# Shaping a nanobody against the toxin RelE

A tryptophan, offering its broad aromatic ring from a helix, was the landmark of this site on RelE, the toxin of a bacterial addiction module. Nearby lay a hydrophobic stretch of strand and helix, bordered by both acidic and basic side chains.

Target sequence: MINSPCYNWHSVDERPVRWMGSSLDDLKEFPREVMQSMGHALDDAQRGGKSHHAKPLVGFGGAGVLEVVENHDGDTYRAVYTVKFEEAIYVLHAFQKKSRSGIKTSQGDLQKIERRLREARELHEEWRKHQDERG

Starting nanobody, 117 residues: EVQLVESGGGLVQPGGSLRLSCAASGGTVILAYMGWFRQAPGKEREFVAAIKLISGRTAYADSVKGRFTISADNSKNTAYLQMNSLKPEDTAVYYCAKRVMGAPADWGQGTLVTVSS

Backbone model:
């Protein structure tokens, strides 16, 4: 789908965000405080910075994938996004883990992250092919 | 679904001031922008001003910089456009818009501002 809003919103000095799959809708379901914390982390990433709460995702650190973890009312919320692609911040997955022994990322969540990272790489490579024409 | 309602338009003399409001129903402040665009008769819709809600960072078209100020009250999900030193060329229908980065914008119906003697 081509994005029809071609107006420049004059948001200088920041990379746009691209929401993979249902990640935006999933993030919108988080408690207000969690959404705000994650919004600030993404805002920092858009401007080339790094939130103090962002850490390399285990097993994906070389791919430039960060994770922000926020605890709220006994539940854990996570947002996973890329920082090495110069054209955009790709938000790969946002999800909640309820309190329980072992708060590790589930196999289903890991599969979504891996799939959406592949999709982001494909979008990045398509962007690179056209970079010289815009250059 | 986000609905946007503009208010505050009207007739004002050159050099005068107006304050536009845009109340949004629903939506999030996460990575969201609210902005104002305008369209004069026979012309294309043009950018006026925008504010990123989470950070408060603003941007302005050159033609209004120094005269217009955008602000927001996130607790009311409302953006404001203070328009000072109005000129006849500011006459237009002013549209509020809201969008999350990477998503399509939602638009209001517009409010008419007429700057004339």

All structures and binding effects here were computed, and none was tested by experiment. Residues are numbered sequentially along each chain, not by an antibody scheme. Each variant was made from the incumbent, the best design up to that point, and compared with it.

At the start, the binder's Tyr33, Phe37, Ala50, Ala97 and Arg99 gathered around the target's Trp9. The binder's Lys52 and Arg57 formed salt bridges with the target's Glu14 and Asp43, while its Met101 lay against the target's Pro16 and Val17.

1. The predicted binding outcome for V100D, in CDR3, was a gain. Valine had rested on the target's Leu24, whereas aspartate formed a salt bridge with the target's Lys28 as the binder shifted. A polar side chain plausibly suited this spot, where hydrophobic surface meets a charge. The variant became the incumbent.

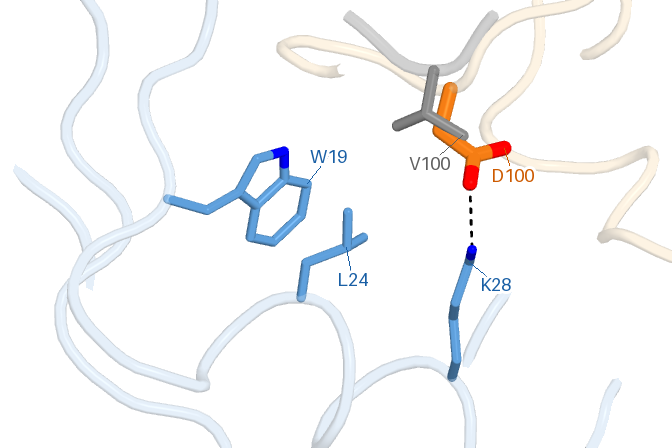
V100D beside the target's Trp19, Leu24 and Lys28, with the old side chain gray, the new one orange and target residues blue. Throughout, dashed lines are the polar contacts of just the one model drawn; the text follows the consensus of the predictions, so the two can differ.

2. Against the incumbent, A105P in CDR3 was predicted to leave a poorer binder. Alanine had only grazed the target's Trp9, and proline made no lasting contact. The binder moved, and its Asp100 lost the bridge to the target's Lys28. Proline restricts the backbone and may have reshaped this particular loop unfavorably. Ala105 stayed.

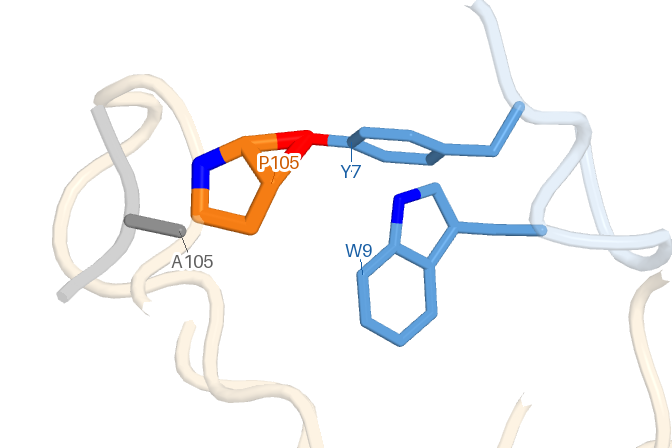
A105P with the target's Tyr7 and Trp9.

3. The sequence containing Y33T, in CDR1, bound more tightly in the model. Tyrosine had lain against the target's Trp9 and His10 and hydrogen-bonded to its Glu14. Threonine still met Trp9, but now touched Val12 and hydrogen-bonded to Asp13. The binder's Lys52 also switched from Glu14 to Asp13, and its Thr28 gained a hydrogen bond to the target's Arg32. The smaller side chain may have let the binder settle into a better position. This change was carried forward.

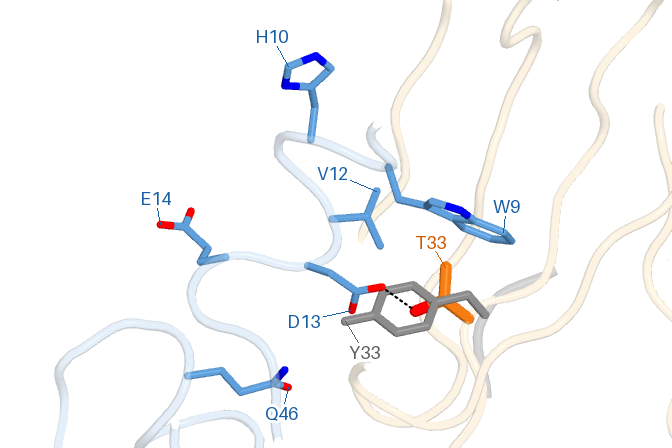
Y33T among the target's Trp9, His10, Val12, Asp13 and Glu14.

4. All told, the L31W variant was expected to bind far more weakly. Leucine, in CDR1, had contacted the target's Leu27 and Met35. Tryptophan spread further, onto Trp19, Leu24, Lys28 and Gly39, and hydrogen-bonded to the Met35 backbone. However, the binder's Thr28 and Ile30 both came off Met35, and Thr28 lost its bond to the target's Arg32. The bulky ring probably displaced its neighbors, so leucine was retained.

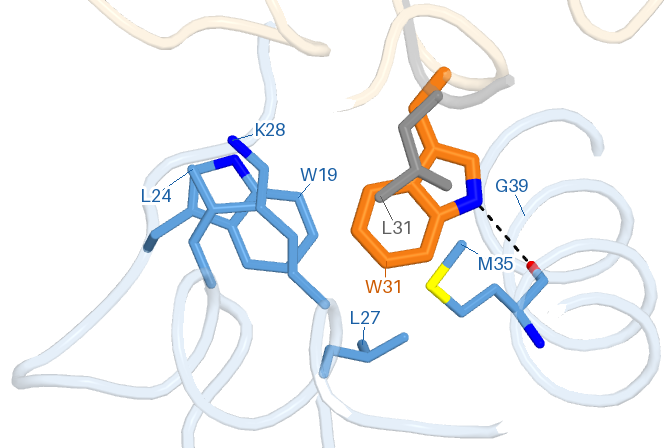
L31W with the target's Trp19, Leu24, Leu27, Lys28, Met35 and Gly39.

5. For R99L, in CDR3, the computed outcome was a loss. Arginine had lain against the target's Trp9, while leucine merely brushed its His10. The binder's Thr33 also let go of the target's Val12 and Asp13. Leucine apparently fitted this spot less well, although hydrophobic side chains often suit aromatic rings. The incumbent stood.

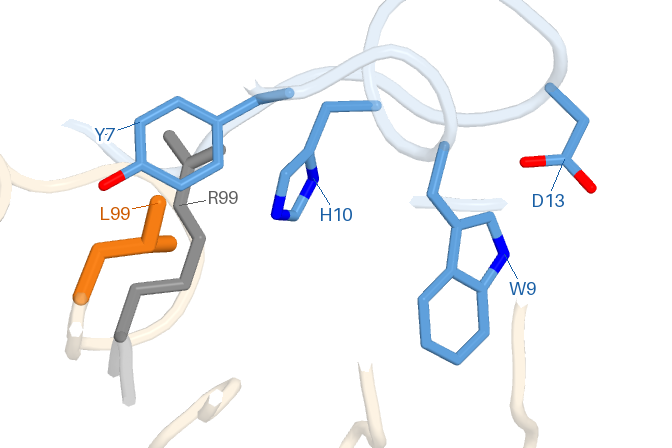
R99L near the target's Trp9, His10 and Asp13.

6. Together, A50F, I51F and I54Y in CDR2 and R99D in CDR3 were predicted to make a much poorer binder. Phe50 met the target's Trp9 as alanine had, and position 51 made no stable contact in either form. Asp99 stayed against Trp9 and added a hydrogen bond to it. Ile54 had spanned the target's Gln36, Gly39, His40 and Asp43; tyrosine lost Gln36 and held His40 through a backbone hydrogen bond. The added aromatic bulk may have fitted badly, but no single change could be blamed. All were discarded.

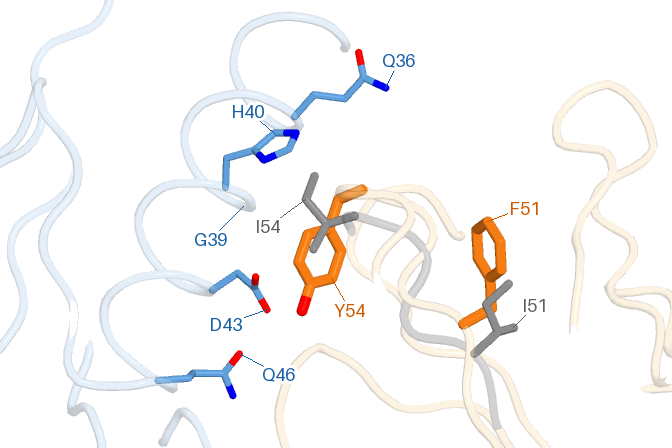
I54Y and I51F with the target's Gln36, Gly39, His40 and Asp43.

7. The sequence combining T33M, I54W, S55A and R99L bound far more loosely in the model. Met33 kept the target's Trp9 but lost Val12 and Asp13. In CDR2, Trp54 gave up isoleucine's packing along the target helix, leaving a backbone hydrogen bond to His40, while Ala55 rested on the target's Asp43, which serine had only skimmed. Leu99 met Trp9 as the binder shifted. R99L alone had cost less, suggesting that the other changes added to the penalty. None was kept.

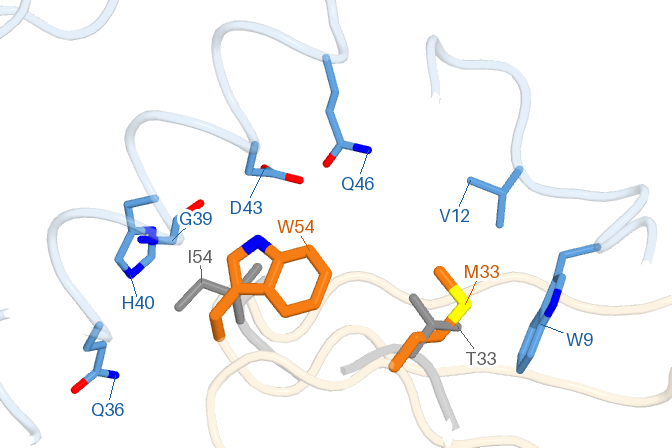
I54W and T33M with the target's Trp9, Val12, Gln36, His40 and Asp43.

8. The K52N variant, altered in CDR2, was expected to bind much more weakly. Lysine had formed salt bridges with the target's Asp13 and Asp43 and a hydrogen bond with its Gln46. Asparagine, shorter and neutral, scarcely reached Asp43. This acidic patch seemed to need a positive charge on a long side chain, and Lys52 remained.

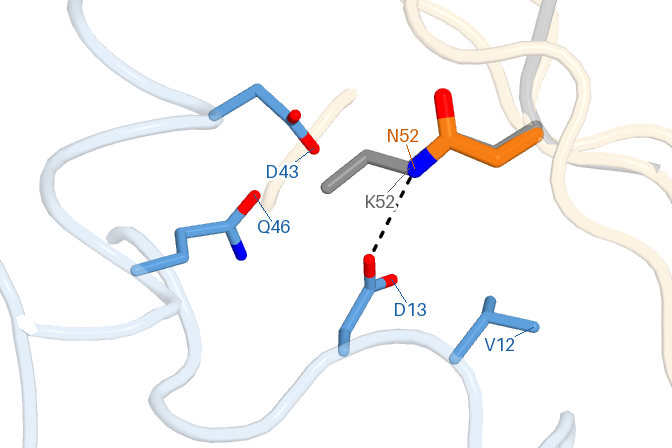
K52N facing the target's Asp13, Asp43 and Gln46.

9. The predicted outcome for R99P was a large loss. Proline touched the target's Trp9, as arginine had, so that contact did not explain the result. In CDR1, Thr28, Ile30 and Thr33 lost their holds on the target's Arg32, Met35 and Val12, respectively. A constrained backbone at the base of CDR3 may have disturbed the neighboring loop. The change was dropped.

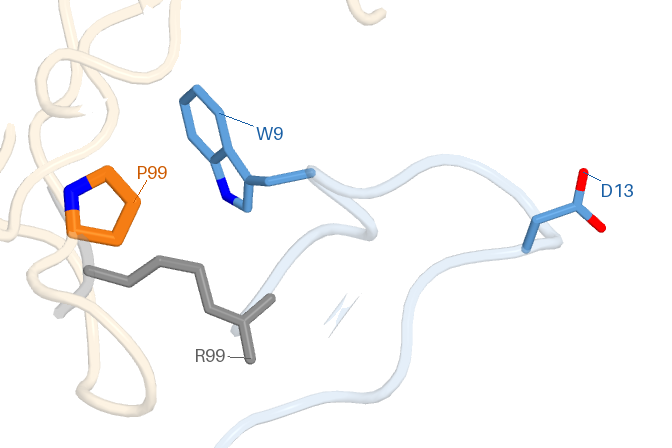
R99P beside the target's Trp9 and Asp13.

10. T28Q, in CDR1, left predicted binding essentially unchanged. Threonine had hydrogen-bonded to the target's Arg32 and touched its Met35. Glutamine preserved the bond and leaned on Arg32 instead of Met35. Either polar side chain appeared adequate here, and the incumbent kept threonine.

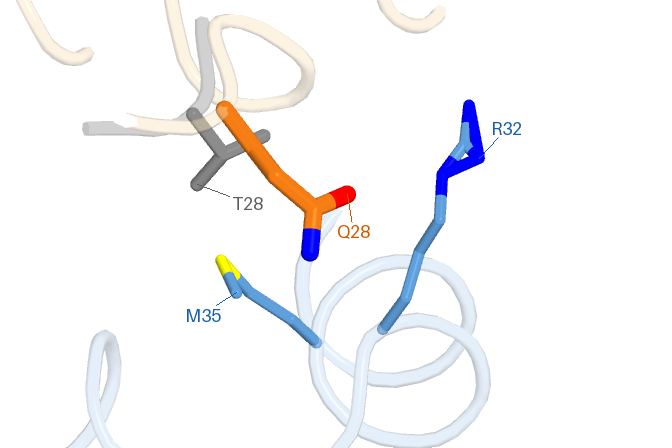
T28Q with the target's Arg32 and Met35.

11. In the model, the sequence containing R99Y bound far more loosely. Where arginine had packed against the target's Trp9, tyrosine only glanced off Tyr7 and Trp9. The binder shifted, and its framework residue Phe37 lost Trp9 as well. There may have been too little room for another ring, and the variant was set aside.

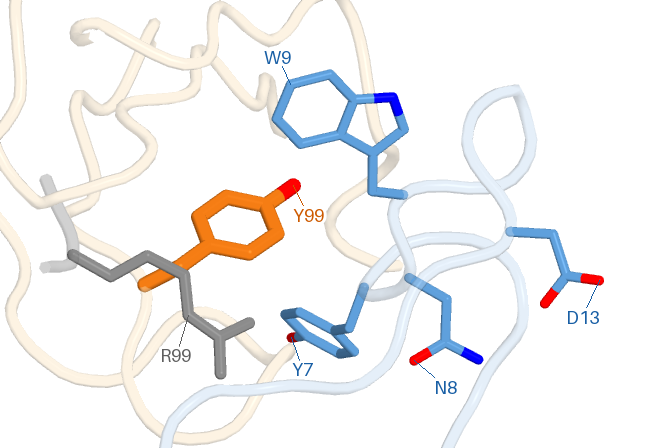
R99Y near the target's Tyr7, Asn8 and Trp9.

12. All told, the R99D variant was expected to bind about as well as the incumbent. Aspartate touched and hydrogen-bonded to both the target's Trp9 and His10, while the binder's Thr33 lost the target's Val12 and Asp13. These effects may have offset each other. Positive charge thus seemed dispensable at position 99, and the loss in variant 6 probably involved its CDR2 changes. The incumbent was not replaced.

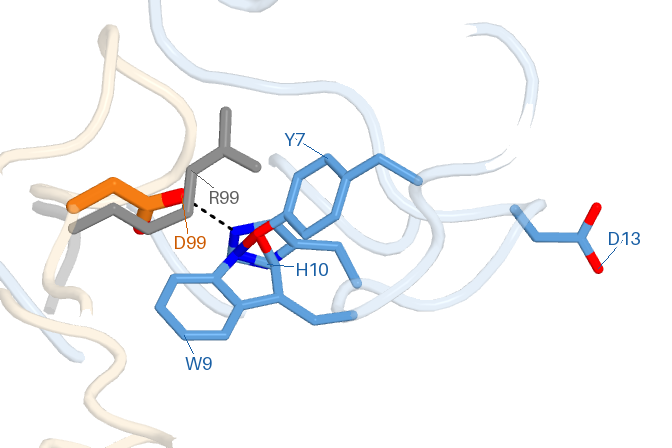
R99D with the target's Trp9, His10 and Asp13.

13. For L53V, R99A, A103Q and A105P together, the computed outcome was a gain. Position 53, in CDR2, had no lasting contact before or after. In CDR3, Ala99 loosened arginine's contact with the target's Trp9, and Pro105 grazed that ring as alanine had. Gln103 packed against the target's Leu24, which alanine had only approached. The binder shifted, and its Lys52 and Arg57 regained the target's Glu14, but that pairing had also returned in weaker variants. No one change could take the credit, and since A105P had been unfavorable alone, context probably mattered. All four were carried forward.

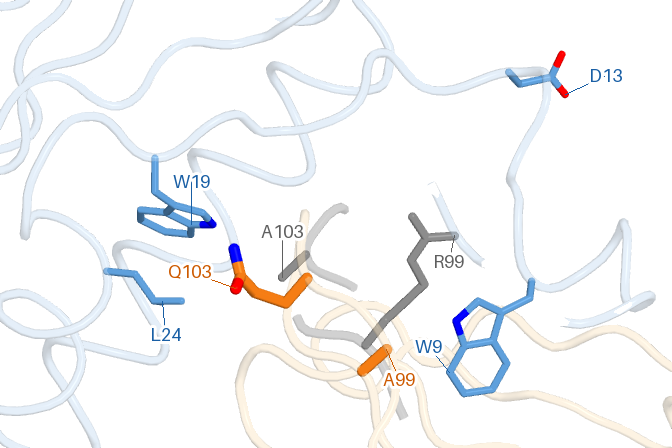
A103Q and R99A with the target's Trp9, Asp13, Trp19 and Leu24.

14. Against the new incumbent, D100T was predicted to make little difference. Threonine gave up the salt bridge to the target's Lys28 and rested on its Leu24. The bridge was apparently replaceable in this background, perhaps because threonine combines a polar hydroxyl with a methyl group for packing. Asp100 stayed.

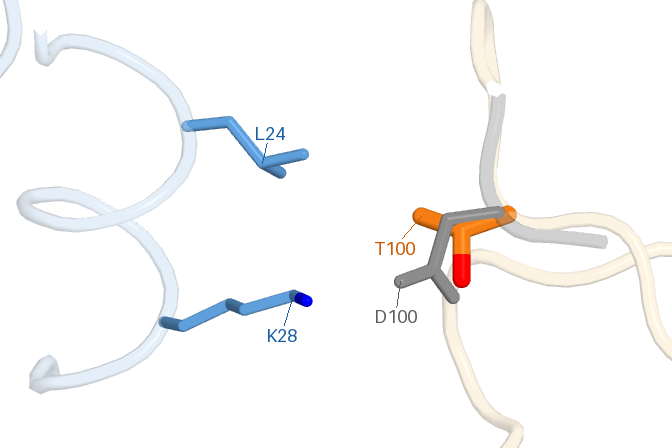
D100T with the target's Leu24 and Lys28.

15. The sequence containing G102R, in CDR3, bound more loosely in the model. Glycine had skimmed the target's Val17 and Trp19, and arginine lay against Trp19. The binder's backbone hydrogen bond to Trp19 passed from Met101 to Asp100, Met101 gained one to Val17, and Gln103 left the target's Leu24. The loop may have needed glycine's small size or flexibility, so the change was not kept.

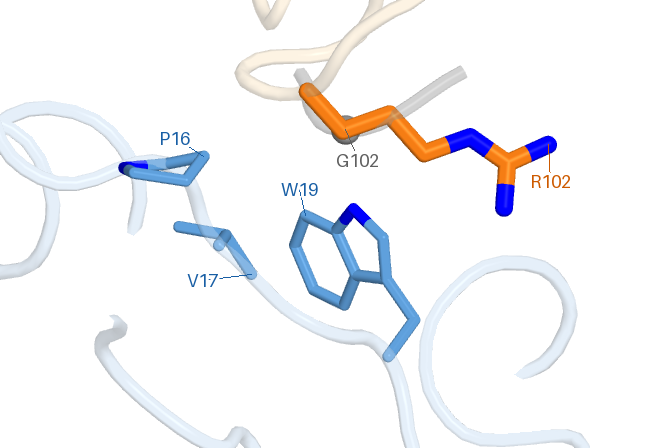
G102R beside the target's Pro16, Val17 and Trp19.

The best design overall was variant 13, carrying Y33T, L53V, R99A, V100D, A103Q and A105P. It was predicted to bind far better than the starting nanobody, with a confidently modeled interface.

Final sequence: EVQLVESGGGLVQPGGSLRLSCAASGGTVILATMGWFRQAPGKEREFVAAIKVISGRTAYADSVKGRFTISADNSKNTAYLQMNSLKPEDTAVYYCAKADMGQPPDWGQGTLVTVSS

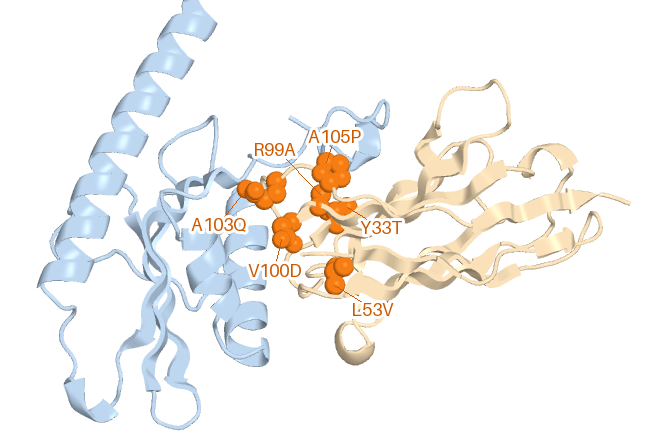
The final complex, with the target pale blue, the binder pale orange and side chains that differ from the start as orange spheres.

The predictions favored surrounding the target's Trp9 with the binder's Phe37 and small side chains: Thr33, Ala50 and Ala97. Position 99 accepted arginine, aspartate or, alongside other changes, alanine. The target's Glu14 and Asp43 were met by the long, positive Lys52 and Arg57, with direct evidence for the lysine. Medium-sized aliphatic residues suited the target helix around Met35 and Gly39, namely Ile30, Leu31 and Ile54, with a polar residue at 28. In CDR3, Met101 covered the target's Val17, Gly39 and Leu42, Gln103 met its Leu24, and aspartate or threonine served at position 100 near its Lys28.

The models argued against removing Lys52, placing tryptophan at 31 or arginine at 102, and using leucine, proline or tyrosine at 99. Aromatic replacements in CDR2 also fared poorly, though they were only tried in combinations. Extra contacts from a larger side chain were of little predicted value when its neighbors lost theirs.